# Designing a minibinder against ferredoxin

The target is ferredoxin from Actinomycetes.

Target sequence: MTYVITEACVDVLDKTCIKECPVDCIYEGERMMYIHPAECIDCGACEPVCPVEAIHYETDLPDGVRHYQQINADFFSEIGSPGGARRVGKLSADPPIVKNLELRSGTGGR

Starting binder sequence: NKLRLRRMLRRLLRIRREMRRMKRRRGGDDPEALRIFRKALRAVEIYEEIVNSEEYEDPDNQRKLLAIAIFAERHGRRFARVLQ

Here is the predicted structure of the unmutated complex.
């Protein structure tokens, strides 16, 4: 089980969640933030601070975004487990399904 | 301050030893048990790293140490339950 960042984060990239993660497992892609499912310790500190409510515990995912569980995992398919987002910085590893989303100029979207 | 953090670290290391012992005894290769085990080990590892760093007194790190300790213990209990 893990926390998952969903579509509401796309083109928002608020990043307040990064500061709350005690194990530094929230990584920056080009279009959204991603939680590493194996590095996450399930503490939930990131969830209440997201201004667009993009973050959910896996079992609480709304139906329309359940596929984001696999999308967060897929971000790490080639890079594995770096052991901390600060070690790698921003990565151009967004899965194609996210890369190909229509651009969302200035939207926070809830 | 550091003495209290070192005491908590010893407690977390004991949890790690007990989880490793349970894993050996049960041969527990249940995928959920393995995920919980790895999360607990990660938490203990990061706790030790922060406590041994020069920045351990940083208020942000102090808050992280508290959260890590709580969830390392929680995952230790979850691991025992899943293996039962």

No experiments stand behind these structures or binding outcomes; all are computed predictions.

## Design 1

Would Lys39→Glu, Arg42→His and Phe71→Val together in the starting binder be a gain or a loss for binding?

Prediction: A large loss. In the parent sequence, Lys39 on helix 2 forms a salt bridge with target Asp42 and hydrogen bonds to the backbone of target Met1, Pro37 and Cys40. Binder Arg42 bonds to the backbone of target Gly83, while Phe71 on helix 3 rests against target Ile41, Asp42 and Cys43.

The variant cannot be placed reliably on the target. Glutamate cannot donate lysine's hydrogen bonds and probably repels target Asp42, though any of the edits could contribute.

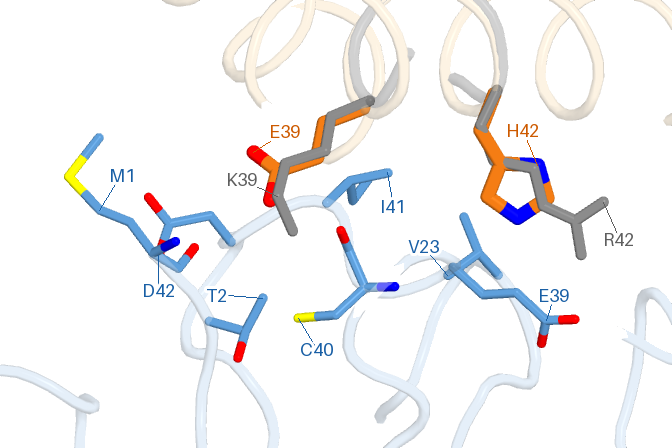
Lys39→Glu and Arg42→His, with old side chains gray, new ones orange, and target residues including Met1, Val23 and Asp42 blue. These views use one predicted model apiece and draw its polar contacts as dashes; the text follows the consensus of the predictions, so the two can differ.

## Design 2

If you try Phe71→Ile alone in the binder, what outcome for binding do you anticipate?

Prediction: An improvement. Isoleucine covers target Ile41, Asp42 and Cys43 just as the ring does. Binder Lys39 and Arg42 now also touch target Ile41, although Arg42 leaves target Gly83 and binder Arg78 loses its salt bridge to target Asp42. The smaller hydrophobic side chain may let the helices settle differently around this loop. This design becomes the parent sequence.

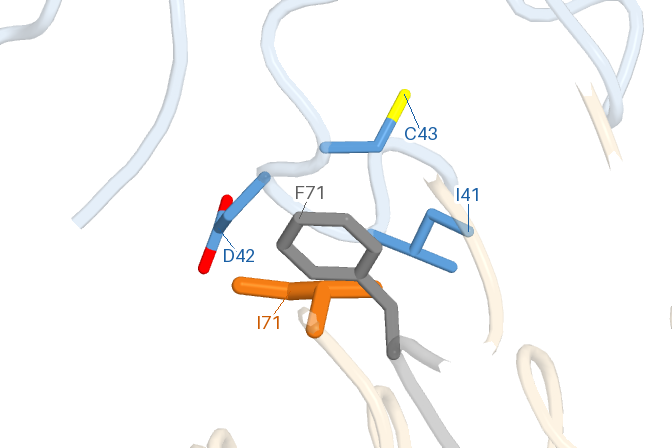
Phe71→Ile beside target Ile41, Asp42 and Cys43.

## Design 3

Can you tell whether Lys39→Phe, Ala43→Ile and Ile71→Leu affect how the binder binds?

Prediction: They seem to: binding weakens sharply. No dependable bound arrangement emerges. Phenylalanine cannot supply the salt bridge or backbone hydrogen bonds of Lys39. Binder Ala43 only grazes target Ile41, and a larger residue there may crowd the loop, but the effects of the edits cannot be separated.

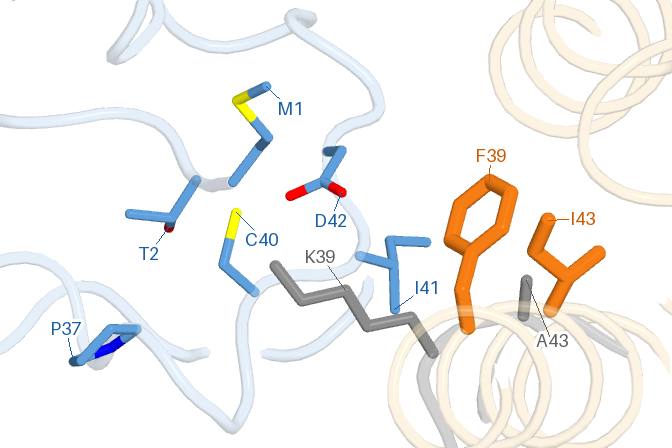
Lys39→Phe and Ala43→Ile, overlaid on the parent's pose near target Cys40, Ile41 and Asp42.

## Design 4

Would the binder edits Arg42→Tyr, Ile46→Val and Ile71→Phe be a gain or a loss?

Prediction: A gain. Where Arg42 touches only target Ile41, Tyr42 lies against target Val23, Glu39 and Gly83 and hydrogen bonds to the backbone of Val23 and Gly83. Binder Val46 keeps its contact with target Val23 but gives up Pro22, and Phe71 has the same partners as Ile71. Elsewhere, binder Ile68 reaches target Val23, and Arg78 regains its salt bridge to target Asp42.

Tyrosine's combination of a broad ring and a hydroxyl plausibly suits these loops, though this design does not isolate it. All three edits enter the parent sequence.

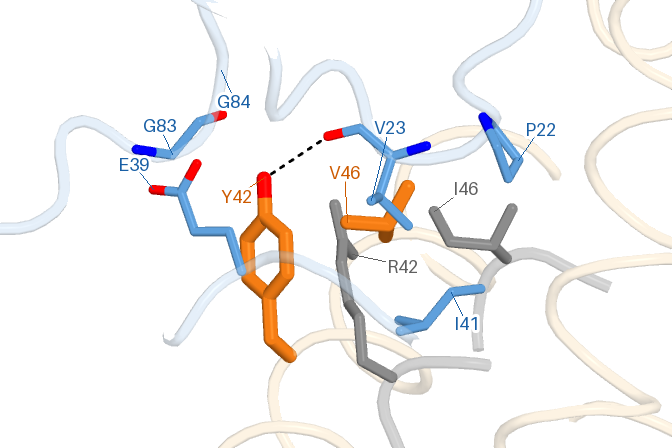
Arg42→Tyr and Ile46→Val near target Pro22, Val23, Glu39 and Gly83.

## Design 5

What do you expect for binding if you make Ile68→Phe in the binder?

Prediction: A steep decline. Ile68 on helix 3 sits against target Pro22 and Val23, whereas the phenylalanine variant finds no convincing position on the target. Both side chains are hydrophobic, so the likely difficulty is shape: a large, rigid ring may not fit where isoleucine does.

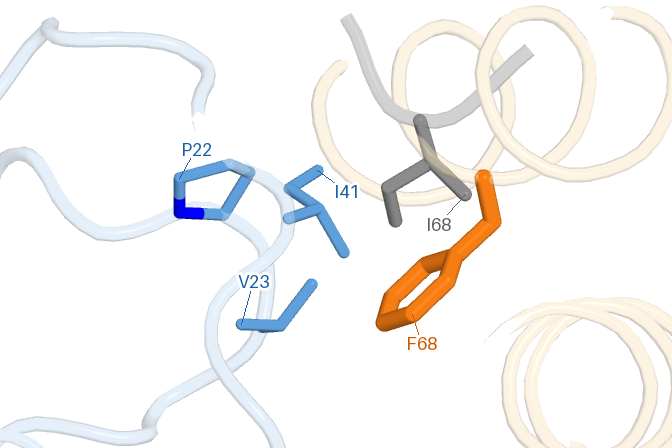
Ile68→Phe with target Pro22, Val23 and Ile41.

## Design 6

Do Tyr42→Ser, Phe71→Leu and His75→Tyr change how the binder holds the target?

Prediction: They appear to: binding weakens greatly. The modelled complex is too uncertain to show new contacts. Serine is probably too short to span target Val23 and Gly83 as Tyr42 does, and leucine alters the surface facing target Ile41 to Cys43. Binder His75 bonds to the backbone of target Ile41 and touches Asp42, a geometry the longer tyrosine may not match. Which edit matters most is unresolved.

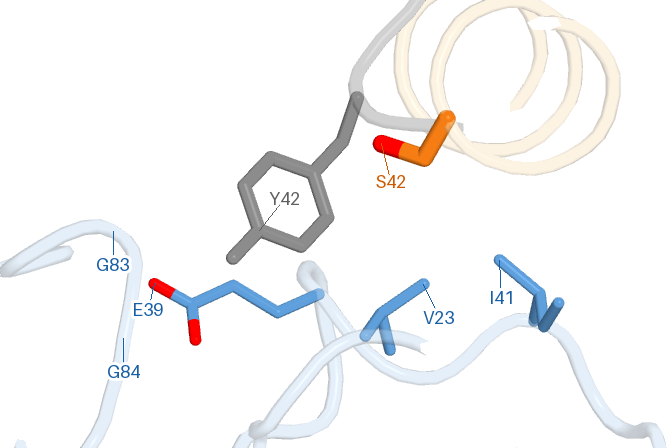
Tyr42→Ser among target Val23, Glu39, Gly83 and Gly84.

## Design 7

Is Ala67→Ile in the binder a gain or a loss for binding to the target?

Prediction: A gain. Ala67 on helix 3 touches only target Pro22. Isoleucine keeps that contact and extends to target Cys43, so one side chain spans two loops. The benefit probably comes from burying nonpolar surface that alanine's methyl group cannot reach. Ile67 joins the parent sequence.

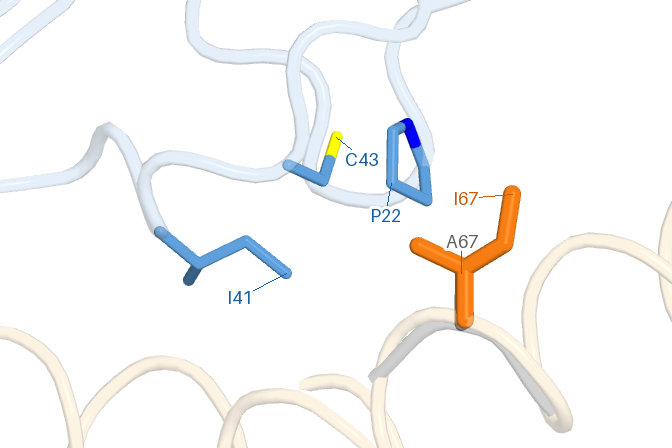
Ala67→Ile near target Pro22, Ile41 and Cys43.

## Design 8

If you try Tyr42→Thr in the binder, what outcome do you anticipate?

Prediction: A decline. In this parent sequence, Tyr42 hydrogen bonds to the backbone of target Val23, Gly83 and Gly84. Threonine still touches target Val23 and Glu39 but makes none of those bonds, which suggests that a hydroxyl needs enough reach to be useful here. Binder Glu49 also loses its salt bridge to target Arg87, and Ile67 slips off target Pro22.

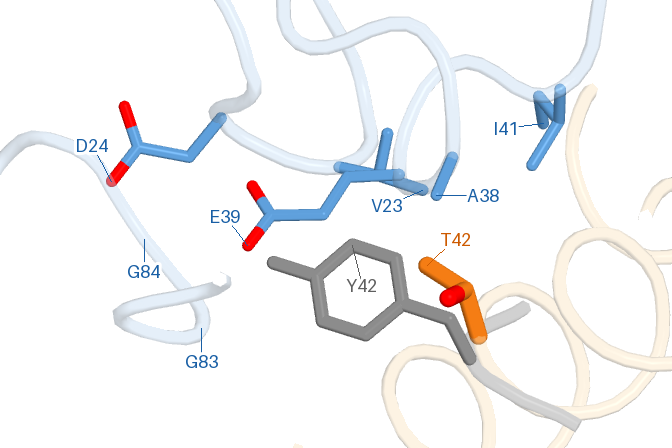
Tyr42→Thr with target Val23, Glu39, Gly83 and Gly84.

## Design 9

Can you tell whether the binder edit Lys39→Arg affects binding?

Prediction: It seems to: binding becomes far weaker. Yet arginine keeps the salt bridge to target Asp42 and the backbone bonds to target Met1, Pro37 and Cys40, losing only its close packing against Asp42. The contacts do not explain so large a drop. Perhaps the site accommodates lysine's compact ammonium tip better than a wide, flat guanidinium group.

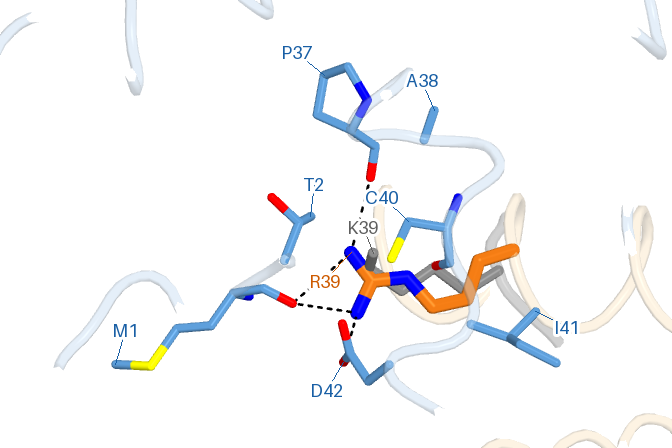
Lys39→Arg among target Met1, Pro37, Cys40 and Asp42.

## Design 10

Would Tyr42→Arg, Val46→Ile and Arg63→Lys in the binder add up to a gain or a loss?

Prediction: A loss. Arg42 retains backbone bonds to target Val23 and Gly83, but lacks tyrosine's bond to Gly84 and its packing against Val23 and Glu39. Binder Ile46 still meets target Val23, and Lys63 preserves the salt bridge from helix 3 to target Glu20. Packing is also lost between binder Ile68 and target Val23, and between binder His75 and target Ile41. Removing the ring is a plausible cause, but the other edits may share the blame.

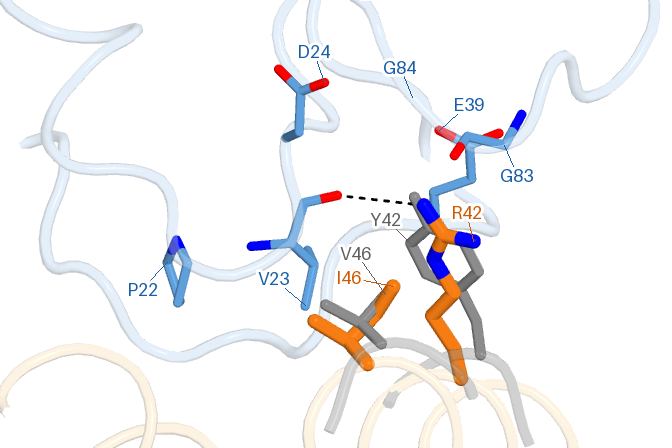
Tyr42→Arg and Val46→Ile near target Pro22, Val23, Glu39 and Gly83.

## Design 11

What happens to binding if you try Ile67→Leu in the binder?

Prediction: Essentially no change. Leucine stays against target Pro22 but no longer meets Cys43. That particular contact thus looks dispensable, and the advantage over alanine may lie in hydrophobic bulk more generally. The parent sequence keeps Ile67.

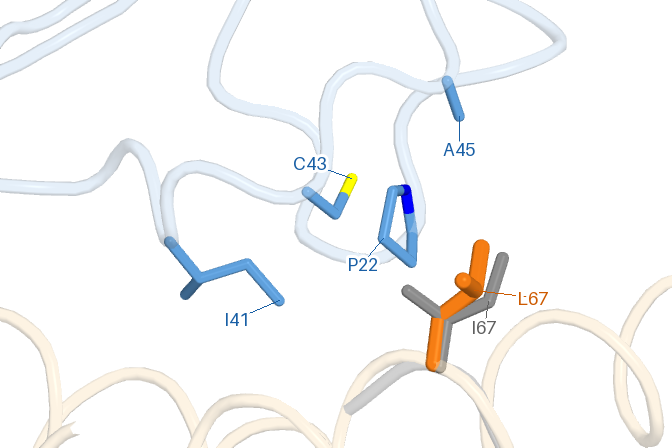
Ile67→Leu beside target Pro22, Ile41, Cys43 and Ala45.

## Design 12

Does Lys64→Tyr affect how the binder binds the target?

Prediction: It doesn't appear to. Either residue at this helix 3 position leans on target Pro22. Tyrosine adds a hydrogen bond to the backbone of target Lys19, while binder Tyr42 loses its bond to target Gly84 and His75 its packing against target Ile41. These changes may cancel out. Lys64 stays.

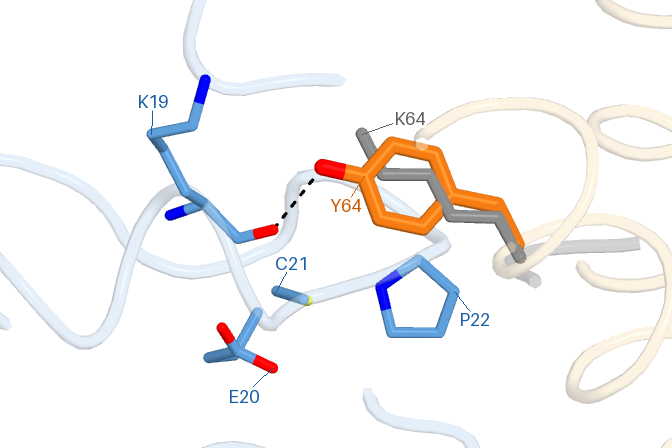
Lys64→Tyr alongside target Lys19, Glu20, Cys21 and Pro22.

## Design 13

Would Lys39→Ile in the binder be a gain or a loss for binding?

Prediction: A large loss. The binder no longer has a well-defined place on the target. Isoleucine has no charge to pair with target Asp42 and no side-chain donor for the backbone of target Met1, Pro37 and Cys40. Taken with the arginine result, this suggests that the site needs both lysine's charge and its shape.

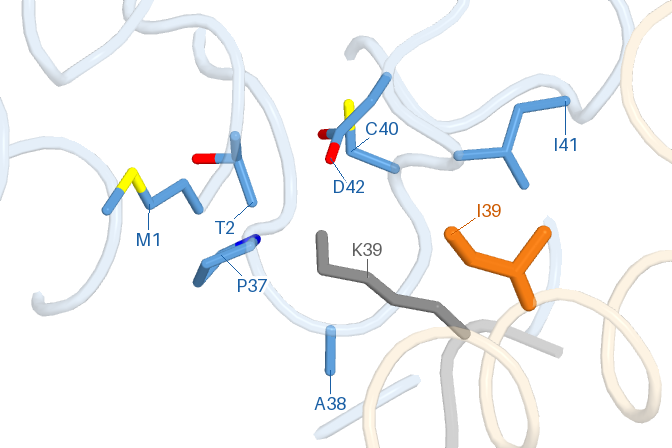
Lys39→Ile with target Met1, Pro37, Cys40 and Asp42.

## Design 14

If you make Val46→Leu in the binder, how do you expect binding to respond?

Prediction: A steep decline. Both side chains touch target Val23 from helix 2, so the contacts offer no explanation. Leucine is longer than valine and branches farther from the backbone than either valine or the earlier isoleucine, which may make it awkward in a close fit.

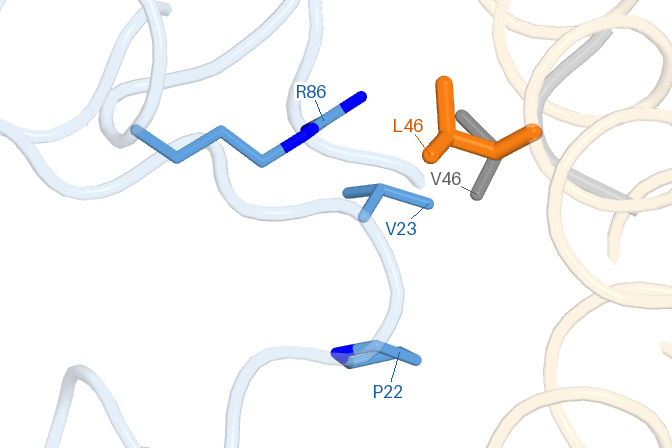
Val46→Leu near target Pro22, Val23 and Arg86.

## Design 15

Can you tell whether the binder edits Lys39→Ile, Val46→Phe and Glu49→Asp affect binding?

Prediction: They seem to: binding weakens severely. No trustworthy complex results. Lys39→Ile is already very damaging alone, so it could account for the outcome. Phenylalanine may also crowd target Val23, and aspartate may fall short of the salt bridge Glu49 makes with target Arg87, but neither edit is tested separately.

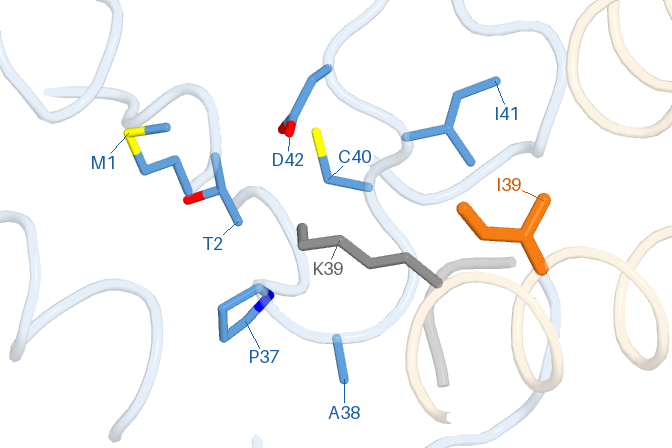
Lys39→Ile near target Met1, Thr2, Pro37, Cys40 and Asp42.

## Design 16

Is Arg38→Lys in the binder a gain or a loss for binding?

Prediction: Neither one. Arg38 on helix 2 only brushes target Ala38 and Ser81, and lysine keeps just the faint contact with Ala38. Preserving the charge at such a peripheral position probably disturbs little. The parent sequence keeps Arg38.

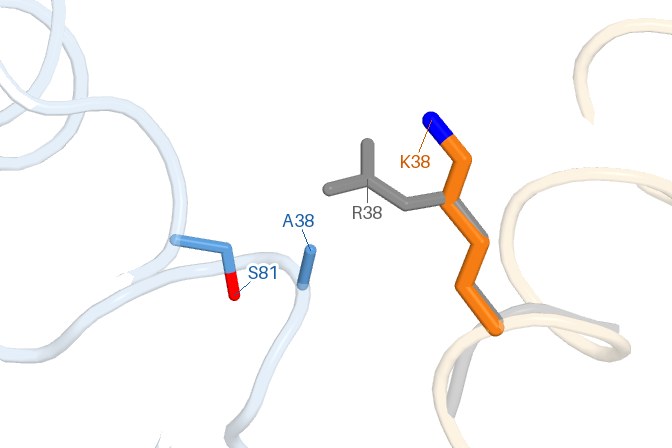
Arg38→Lys beside target Ala38 and Ser81.

## What the target wants from a binder

Design 7 is the best of the series and is predicted to bind far better than the starting binder. Its net edits are Arg42→Tyr, Ile46→Val and Ala67→Ile.

Final binder sequence: NKLRLRRMLRRLLRIRREMRRMKRRRGGDDPEALRIFRKALYAVEVYEEIVNSEEYEDPDNQRKLLIIAIFAERHGRRFARVLQ

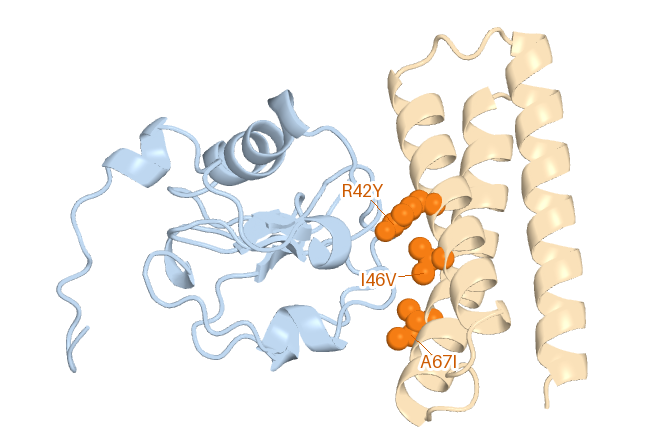
The whole final complex, with the target pale blue, the binder pale orange and the side chains that differ from the start as orange spheres.

On binder helix 2, the predictions favor lysine at 39, pairing with target Asp42 and bonding to nearby backbone. They also favor tyrosine at 42, spanning target Val23, Gly83 and Gly84, and a compact, beta-branched residue such as valine at 46.

On helix 3, they favor hydrophobic cover for target Pro22, Val23, Ile41 and Cys43: isoleucine or leucine at 67, isoleucine at 68, and phenylalanine or isoleucine at 71, where isoleucine does better in the only direct comparison. Around this core, binder His75 bonds to the backbone of target Ile41, and binder Glu49, Arg63 and Arg78 pair with target Arg87, Glu20 and Asp42 respectively, though none of these is tested alone. Binder positions 38 and 64 tolerate the edits tried.

The predictions argue against replacing Lys39, even with arginine, shortening Tyr42, or placing leucine at 46 or phenylalanine at 68. At these positions, side-chain shape appears to matter even when charge or hydrophobic character is preserved.